Q: How does a nanobody grip a site made largely of beta strands, where exposed nonpolar side chains sit among acidic ones and backbone groups need hydrogen-bond partners? The target is biphenyl 2,3-dioxygenase from Planctomycetota, possibly just one domain of it.

Target sequence: MNDFVPVAWLHDFGAGDRLSLVFDDRAVVVFRIGNDIYAVEDICSHDGQPLTDGPVFEGAVECPRHGARFDLKTGRPLCMPAIEPIKVYEVQVSGDQILLKVP

Starting nanobody: DVQLVESGGGLVQAGGSLRLSCAASGFTFSSYGMYWGRQAPGKGREWVSGINPDGSRTAYASSVKGRFTISRDNAKNTLYLQMNNLKPEDTALYYCARGFGRDSGGRKVVNQHWGQGTQVTVSS

The two are predicted to dock like this:
């Protein structure tokens, strides 16, 4: 399946909001930063810690346990201790729906 | 054994109207958002319209806004799409799909369940 599927209503999802969800049996977190929306694997590649509660600043999410930071656009680690990227999901907004692409 | 069965498609002239129905079974229909998608020949699938569980909120792709109306009847476990002012570019296989719900722990869950679709063909 190459399709986009709805995961949230845009109007329920204000700037600075985040949403944790299960997407086809995978943990995913969605972040809204201004008008930009990012969706990433909700698992730190360094230690398996969920990223849902991690601080977001300068376009990156920080693992709350060890401070590994991941670029929300690309999933790339930006600092130690992480060396492996996290998965990034393609996001589309259409008609007040936030949609994620099925991998 | 989630089942979604679409009906109401057909051949219609440009400017005409059709009403699609989607009969749902095998799950608690009123607990889930629902949506319509479509797939034109040789193209990827396109989200068309969505509706929340109690029907109080709807959303539409820009290509259909103002022409299509999504609705649901939770007592009949049925989703609807009223399509007005149809255009040849609306020609596609239309399918309904179950949107997101919540598991027993309150987590939002998105698992894909699609009907087989009903064909809409709009002649010019």
């Amino acid at each position: 399946m190459n399709d986009f599927v709805p995961v949230a209503w845009l109007h329920d999802f204000g700037a600075g909001d985040r949403l944790s969800l299960v997407f086809d049996d995978r943990a995913v977190v969605v972040f809204r930063i201004g008008n930009d929306i990012y969706a990433v694997e909700d698992i730190c590649s360094h230690d398996g810690q969920p990223l849902t509660d991690g601080p977001v600043f300068e376009g990156a999410v920080e693992c709350p346990r060890h401070g590994a930071r991941f670029d929300l656009k690309t999933g790339r680690p930006l600092c130690m201790p992480a060396i492996e990227p996290i998965k990034v999901y393609e996001v589309q907004v259409s008609g007040d729906q936030i949609l994620l692409k099925v991998p | 054994d989630v089942q979604l069965v679409e009906s109401g498609g057909g051949l219609v002239q440009a400017g005409g109207s059709l009403r699609l129905s989607c009969a749902a079974s095998g799950f608690t229909f009123s607990s889930y958002g629902m949506y319509w998608g479509r797939q034109a020949p040789g193209k990827g699938r396109e989200w068309v319209s969505g509706i929340n569980p109690d029907g109080s909120r709807t959303a539409y792709a820009s290509s259909v806004k103002g022409r299509f109306t999504i609705s649901r009847d939770n007592a009949k476990n049925t989703l609807y799409l009223q399509m007005n002012n149809l255009k040849p570019e609306d020609t596609a296989l239309y399918y309904c799909a179950r949107g997101f719900g919540r598991d027993s722990g309150g987590r939002k869950v998105v698992n894909q369940h699609w009907g087989q679709g009903t064909q809409v063909t709009v002649s010019s």

A: It has to cover nonpolar surface without stranding polar groups. Every structure and binding change here is a computational prediction, not an observation. Numbering is sequential along each chain rather than by an antibody scheme, and residues are the binder's unless marked as the target's. Each round mutates the incumbent, the best design so far, and is compared with it.

Q: Round 1 makes R57Q, T58D, V109I and N111S. In CDR2, R57 lies against target W9 and forms a salt bridge with target D12; the others only graze the surface. What happens?

A: The predicted effect is negative, and no reliable pose emerges. Losing the salt bridge while adding an acid nearby may contribute, but these mutations cannot be separated.

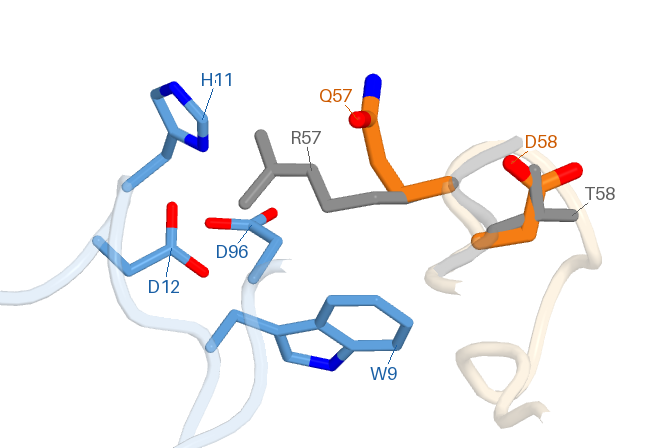
R57Q and T58D laid onto the earlier pose near target W9 and D12, with old side chains gray, new ones orange and target residues blue. Here and below, any dashes link polar atoms that lie close in one sampled model; a bond that most other predictions lack is treated as absent in the text.

Q: Round 2 tries G50I and A59L in CDR2, where G50 skims target W9 and A59 rests on it. How does that fare?

A: Computed binding goes down, with no dependable placement of the nanobody. The larger side chains may crowd the target's tryptophan.

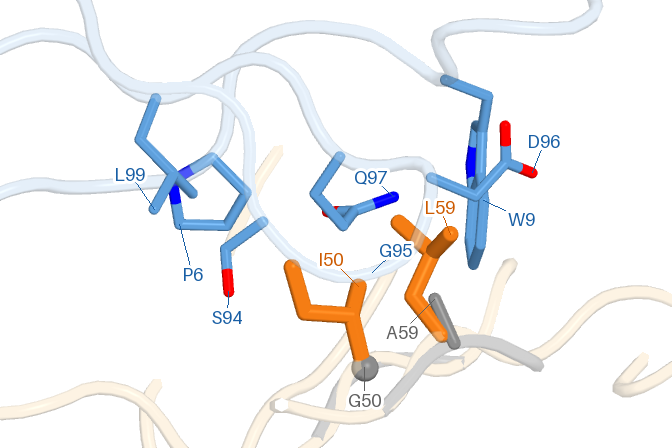
A59L and G50I on the earlier pose, near target W9, S94 and Q97.

Q: Round 3 combines I51F, R57M, K108I and V109L. I51 and V109 are peripheral, and R57 pairs with target D12. K108, in CDR3, touches target L19 and L21 and hydrogen-bonds to the backbones of target V7 and V22.

A: The variant underperforms in silico. Its pose is uncertain, so the loss of polar side-chain contacts is only a possible cause.

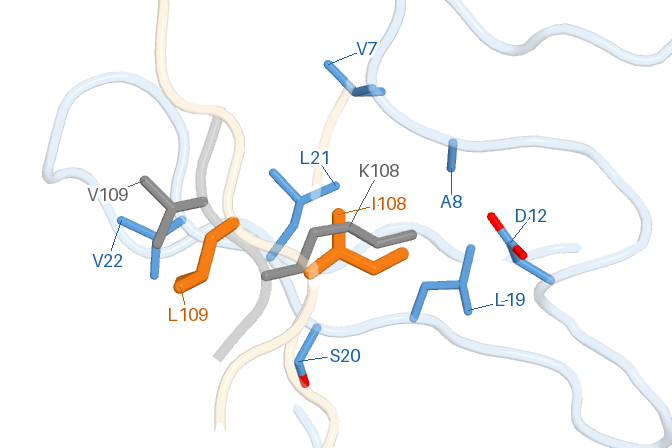
K108I and V109L beside target V7, L21 and V22.

Q: What about I51T and R107G in round 4? I51 brushes target W9, and R107 in CDR3 leans on target V22.

A: Computed binding is about the same, and the incumbent stays. The nanobody docks differently, with T51 grazing target V5 and P6 and G107 making no lasting contact, so this says little about the original interface.

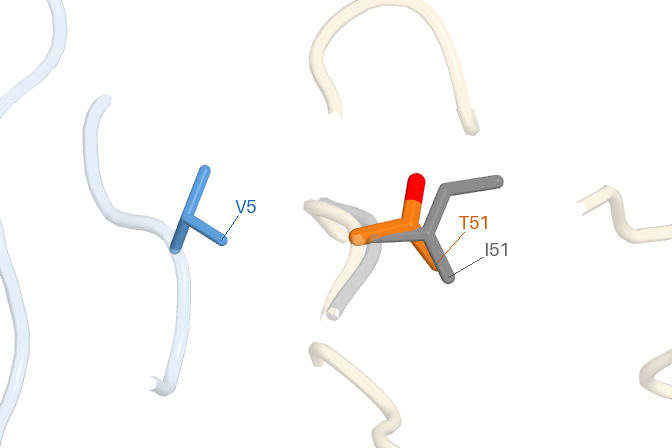
I51T near target V5, with the old binder laid onto the new pose.

Q: Round 5 brings F100P and Q112R to CDR3. F100 covers target V7, A8 and W9, while Q112 touches target V5 and V102 and hydrogen-bonds to target D24.

A: The predicted effect is positive, and both are carried forward. In a shifted pose, P100 sits on target P6 and V7, and R112 forms a salt bridge and a backbone hydrogen bond with target D24. R57 loses its salt bridge, and K108 its bond to target V7. Proline may brace the loop against this nonpolar patch, though the new charge pair could also be responsible.

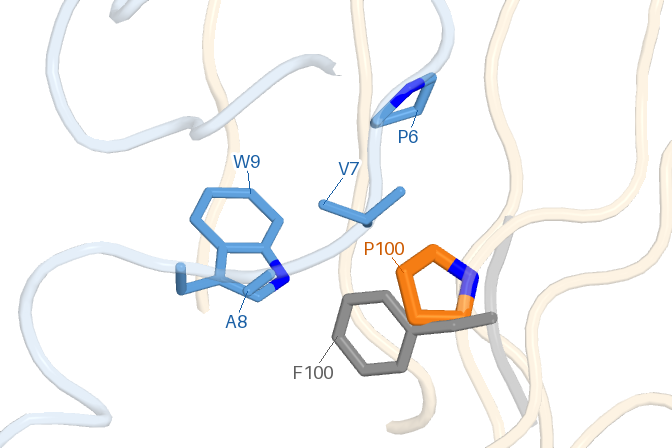
F100P beside target P6, V7, A8 and W9.

Q: Round 6 makes Y35F and I51Y. Y35, in CDR1, now lies against target V5 and P6, and I51 hardly reaches target W9. The result?

A: By the model, this variant is far less likely to bind, and it has no trustworthy pose. Either the missing hydroxyl or the added bulk at 51 could be at fault.

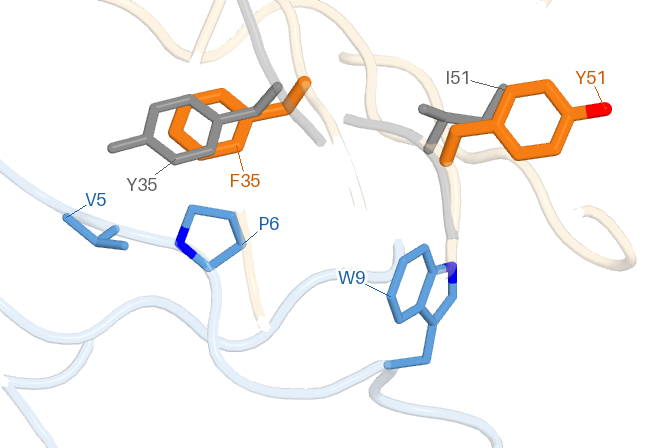
Y35F and I51Y with target V5, P6 and W9.

Q: Round 7 tries R57H and K108V. R57 contacts target W9 and H11, hydrogen-bonding to the latter. K108 touches target L21 and pairs its backbone with target V22.

A: The pair is predicted to stabilize the complex and joins the incumbent. H57 still lies against target W9 and H11, and V108 keeps the lysine's contacts. As the pose shifts, framework W47 reaches target M1 and Y60 gains a backbone hydrogen bond with target S94. Shorter side chains may suit positions whose charges lack a salt-bridge partner.

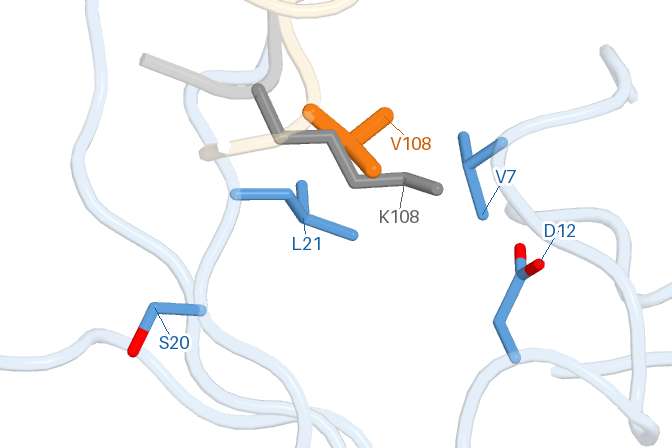
K108V near target V7, D12 and L21.

Q: In round 8 come P100L and V109L. P100 rests on target P6 and V7; V109 just brushes target V22.

A: Computed binding goes down sharply. L100 keeps only target V7, and L109 adds nothing. Despite gains elsewhere, W47 loses target M1 and P6, suggesting that proline helps position more than its own loop.

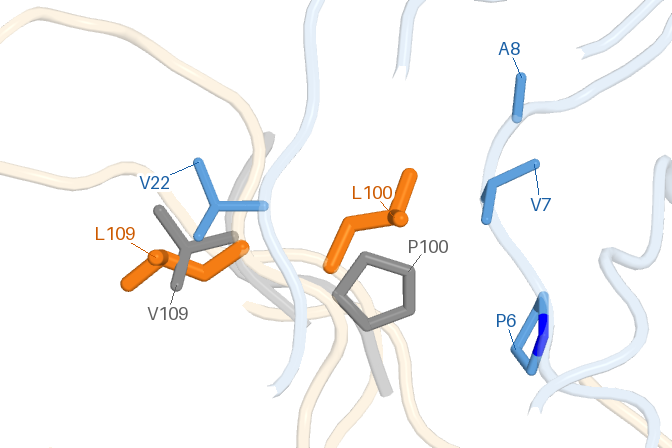
P100L and V109L with target P6, V7 and V22.

Q: Round 9 changes the same proline, P100A, alongside R102F in CDR3, where the arginine has no steady partner.

A: This underperforms in silico. A100 only grazes target P6, F102 finds no partner, and V110 loses target V7. Alanine may be too small or too flexible to replace the proline ring.

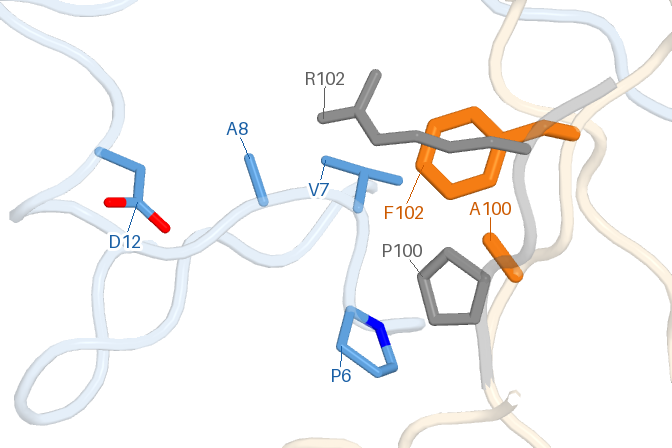
P100A and R102F near target P6, V7 and D12.

Q: Round 10 makes T58I, P100M, V108S and V110I. T58 skims target W9, and P100 sits on target P6 and V7. V108 touches target L21, V110 touches target V7 and F23, and both bond to the backbone of target V22.

A: The set is predicted to destabilize the complex. Backbone pairing survives a shift in pose, but M100 lacks target P6, I110 lacks target V7, and Y60 loses its hydrogen bond. Poorer nonpolar fit is a plausible cause.

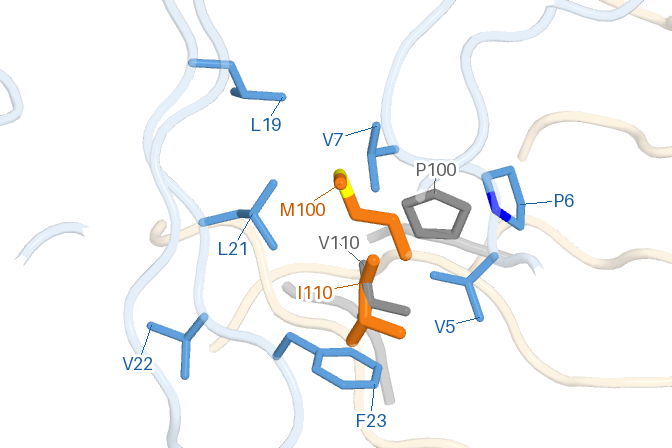
V110I and P100M with target P6, V7 and F23.

Q: Round 11 combines G105S, V108L, N111D and R112Q in CDR3. G105 and N111 have no lasting contacts, V108 meets target L21, and R112 pairs with target D24 and touches target V102.

A: Computed binding goes up, and all four are kept. L108 reaches target A8 and D12 as well as L21, retaining its backbone bond. Q112 hydrogen-bonds to target D24, R107 regains target V22, and P100 loses target P6. S105 and D111 stay unengaged. Leucine's longer reach is a likely contributor, though it is not tested alone.

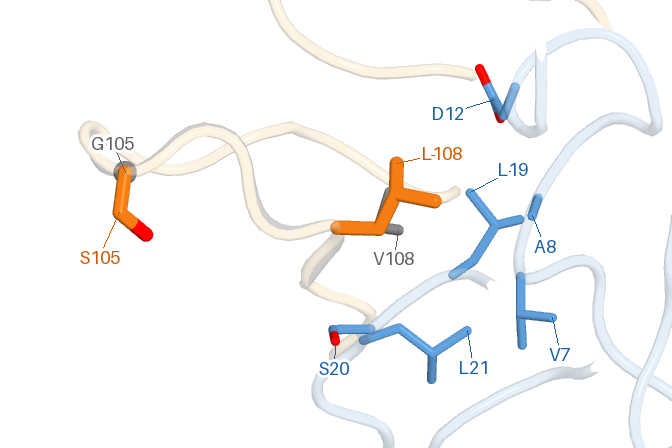
V108L and G105S near target A8, D12 and L21.

Q: Round 12 tries T58N and R102Y. T58 grazes target W9, and in this incumbent R102 forms a salt bridge with target D12.

A: The predicted effect is roughly neutral, so neither is kept. The pose is different, with N58 pairing its backbone with target D24 and Y102 lying on target M1. Those contacts may offset what is lost.

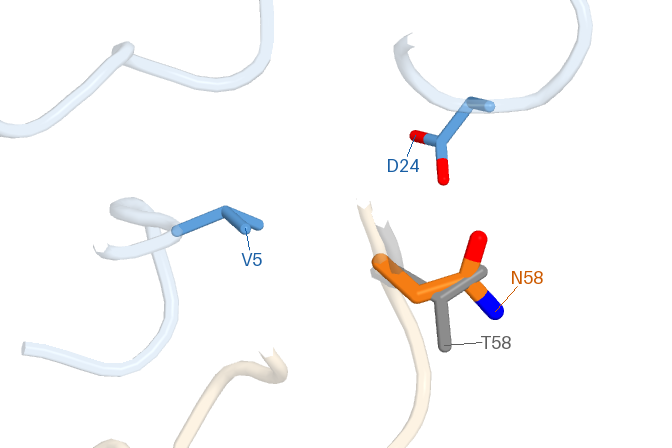
T58N near target V5 and D24, with the old binder laid onto the new pose.

Q: And H57M with R102L in round 13? H57 lies against target W9 and H11, and R102 pairs with target D12.

A: That variant is less likely to bind, by the model. It docks another way, placing M57 among target V5, F23, D24 and V102, and L102 on target M1. The original polar residues may help set the orientation.

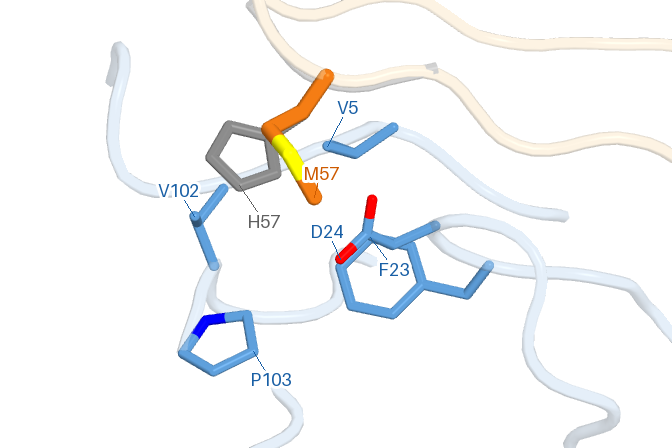
H57M among target V5, F23 and D24, with the old binder laid onto the new pose.

Q: Round 14 makes A59L and V109Y. A59 rests on target W9, and V109 now contacts target V22.

A: The predicted effect is strongly negative, with no credible pose. Both variants carrying A59L fare badly, which suggests limited room beside target W9, though each includes another enlargement.

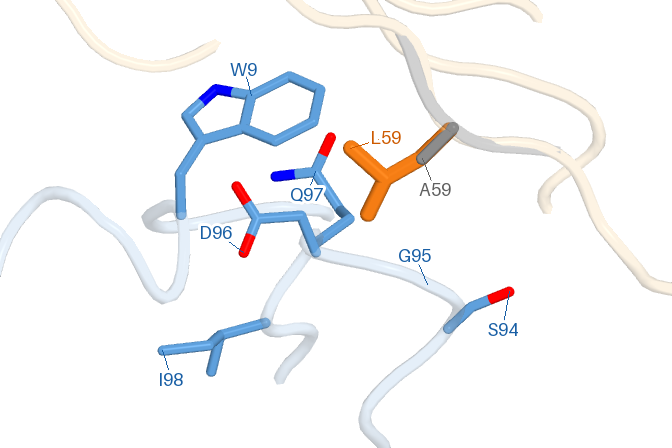
A59L on the earlier pose, near target W9, S94 and Q97.

Q: Round 15 pairs N52D with L108H. N52, in CDR2, touches target W9; L108 spans target A8, D12 and L21.

A: It performs about equally in silico, and the incumbent stands. D52 keeps target W9. H108 contacts target A8 and L21 and hydrogen-bonds to the backbone of target V7, while R102 loses its salt bridge. Gains and losses may cancel.

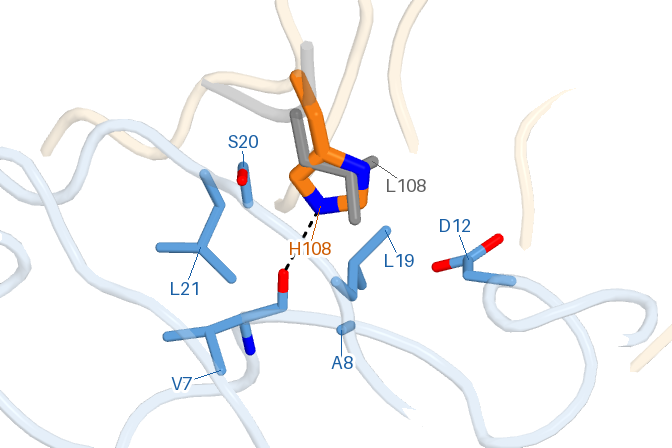
L108H beside target V7, A8 and L21.

Q: Round 16 tries P100A and Q112W, where P100 touches target V7 and Q112 hydrogen-bonds to target D24.

A: These are predicted to destabilize the complex greatly. The pose shifts, W112 lands on target P6, and A100 makes only glancing contacts. Y35 and N52 gain hydrogen bonds, but W47 leaves target S94, Q97 and L99. The bulky new ring may pull the framework off its patch.

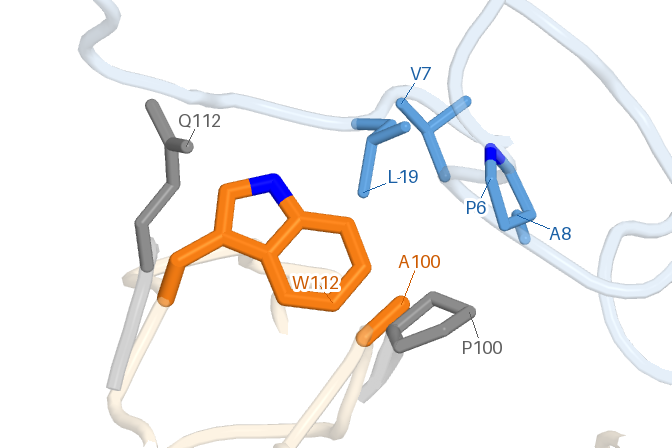
Q112W and P100A near target P6 and V7, with the old binder laid onto the new pose.

Q: Round 17 combines G50H, N52K, R102H and L108E. G50 skims target W9 and Q97, N52 touches target W9, R102 pairs with target D12, and L108 covers target A8, D12 and L21.

A: Computed binding drops steeply, and no pose is reliable. Glutamate near target D12 could be repelled just as the arginine partner disappears, and crowding at 50 may add to that.

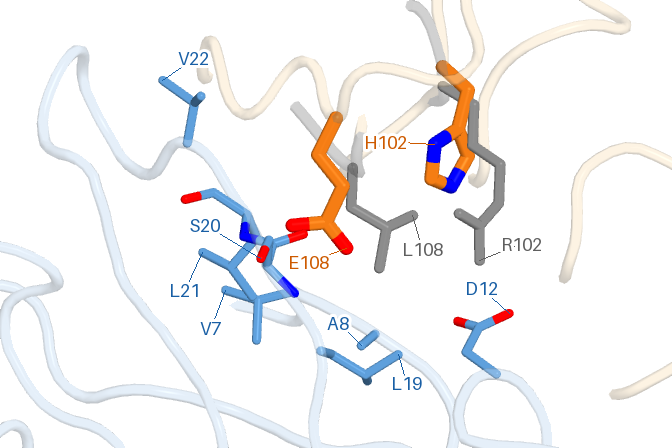
L108E and R102H on the earlier pose, near target A8, D12 and L21.

Q: Round 18 makes N52D, P53D, G101A and Q112N. N52 touches target W9, P53 and G101 have no steady contacts, and Q112 bonds to target D24.

A: The variant underperforms in silico. D52 keeps its contact, and D53 and A101 gain none. N112 scarcely reaches target D24, and R102 loses its salt bridge. Asparagine may be too short, and added acids may suit this acidic site poorly.

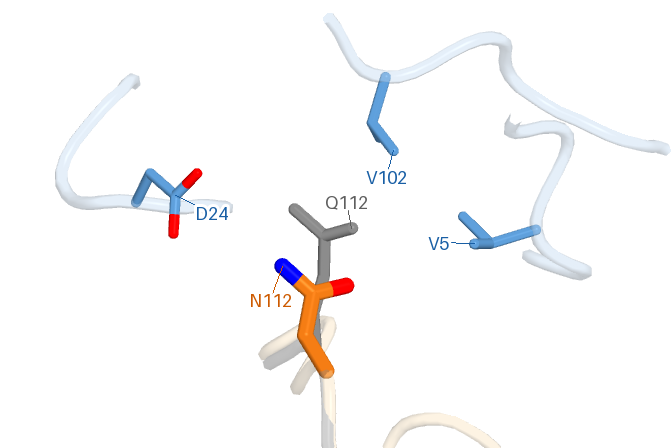
Q112N near target V5, D24 and V102.

Q: Which design ranks best overall?

A: The incumbent from round 11, which is far more likely to bind than the start, by the model, and has a confidently predicted interface. It carries R57H, F100P, G105S, K108L and N111D, with position 112 back at glutamine.

Final sequence: DVQLVESGGGLVQAGGSLRLSCAASGFTFSSYGMYWGRQAPGKGREWVSGINPDGSHTAYASSVKGRFTISRDNAKNTLYLQMNNLKPEDTALYYCARGPGRDSSGRLVVDQHWGQGTQVTVSS

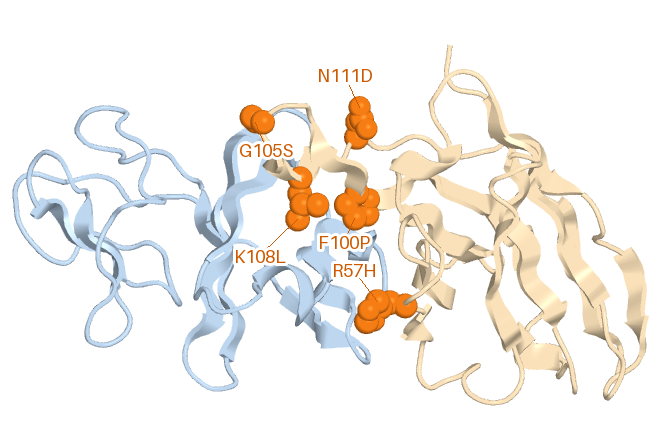
The whole final complex, target pale blue and binder pale orange, with side chains that differ from the start as orange spheres.

Q: So what does this target want from a binder?

A: The predictions favor a CDR3 that pairs its backbone with target V22 and D24 through positions 108 and 110. Leucine at 108 covers target A8 and L21, with histidine apparently tolerated, and valine at 110 covers target V7 and F23. They also favor proline at 100, and glutamine or arginine at 112 to reach target D24. R102 supplies a partner for target D12, though some variants hold level without that bridge.

Elsewhere, Y35 and W47 cover target P6 and its surroundings, while N52, H57 and a small A59 flank target W9. The predictions disfavor bulk at 50 and 59, replacing P100, tryptophan or asparagine at 112, and an acid at 108. Each preference is inferred from mutations made in combination.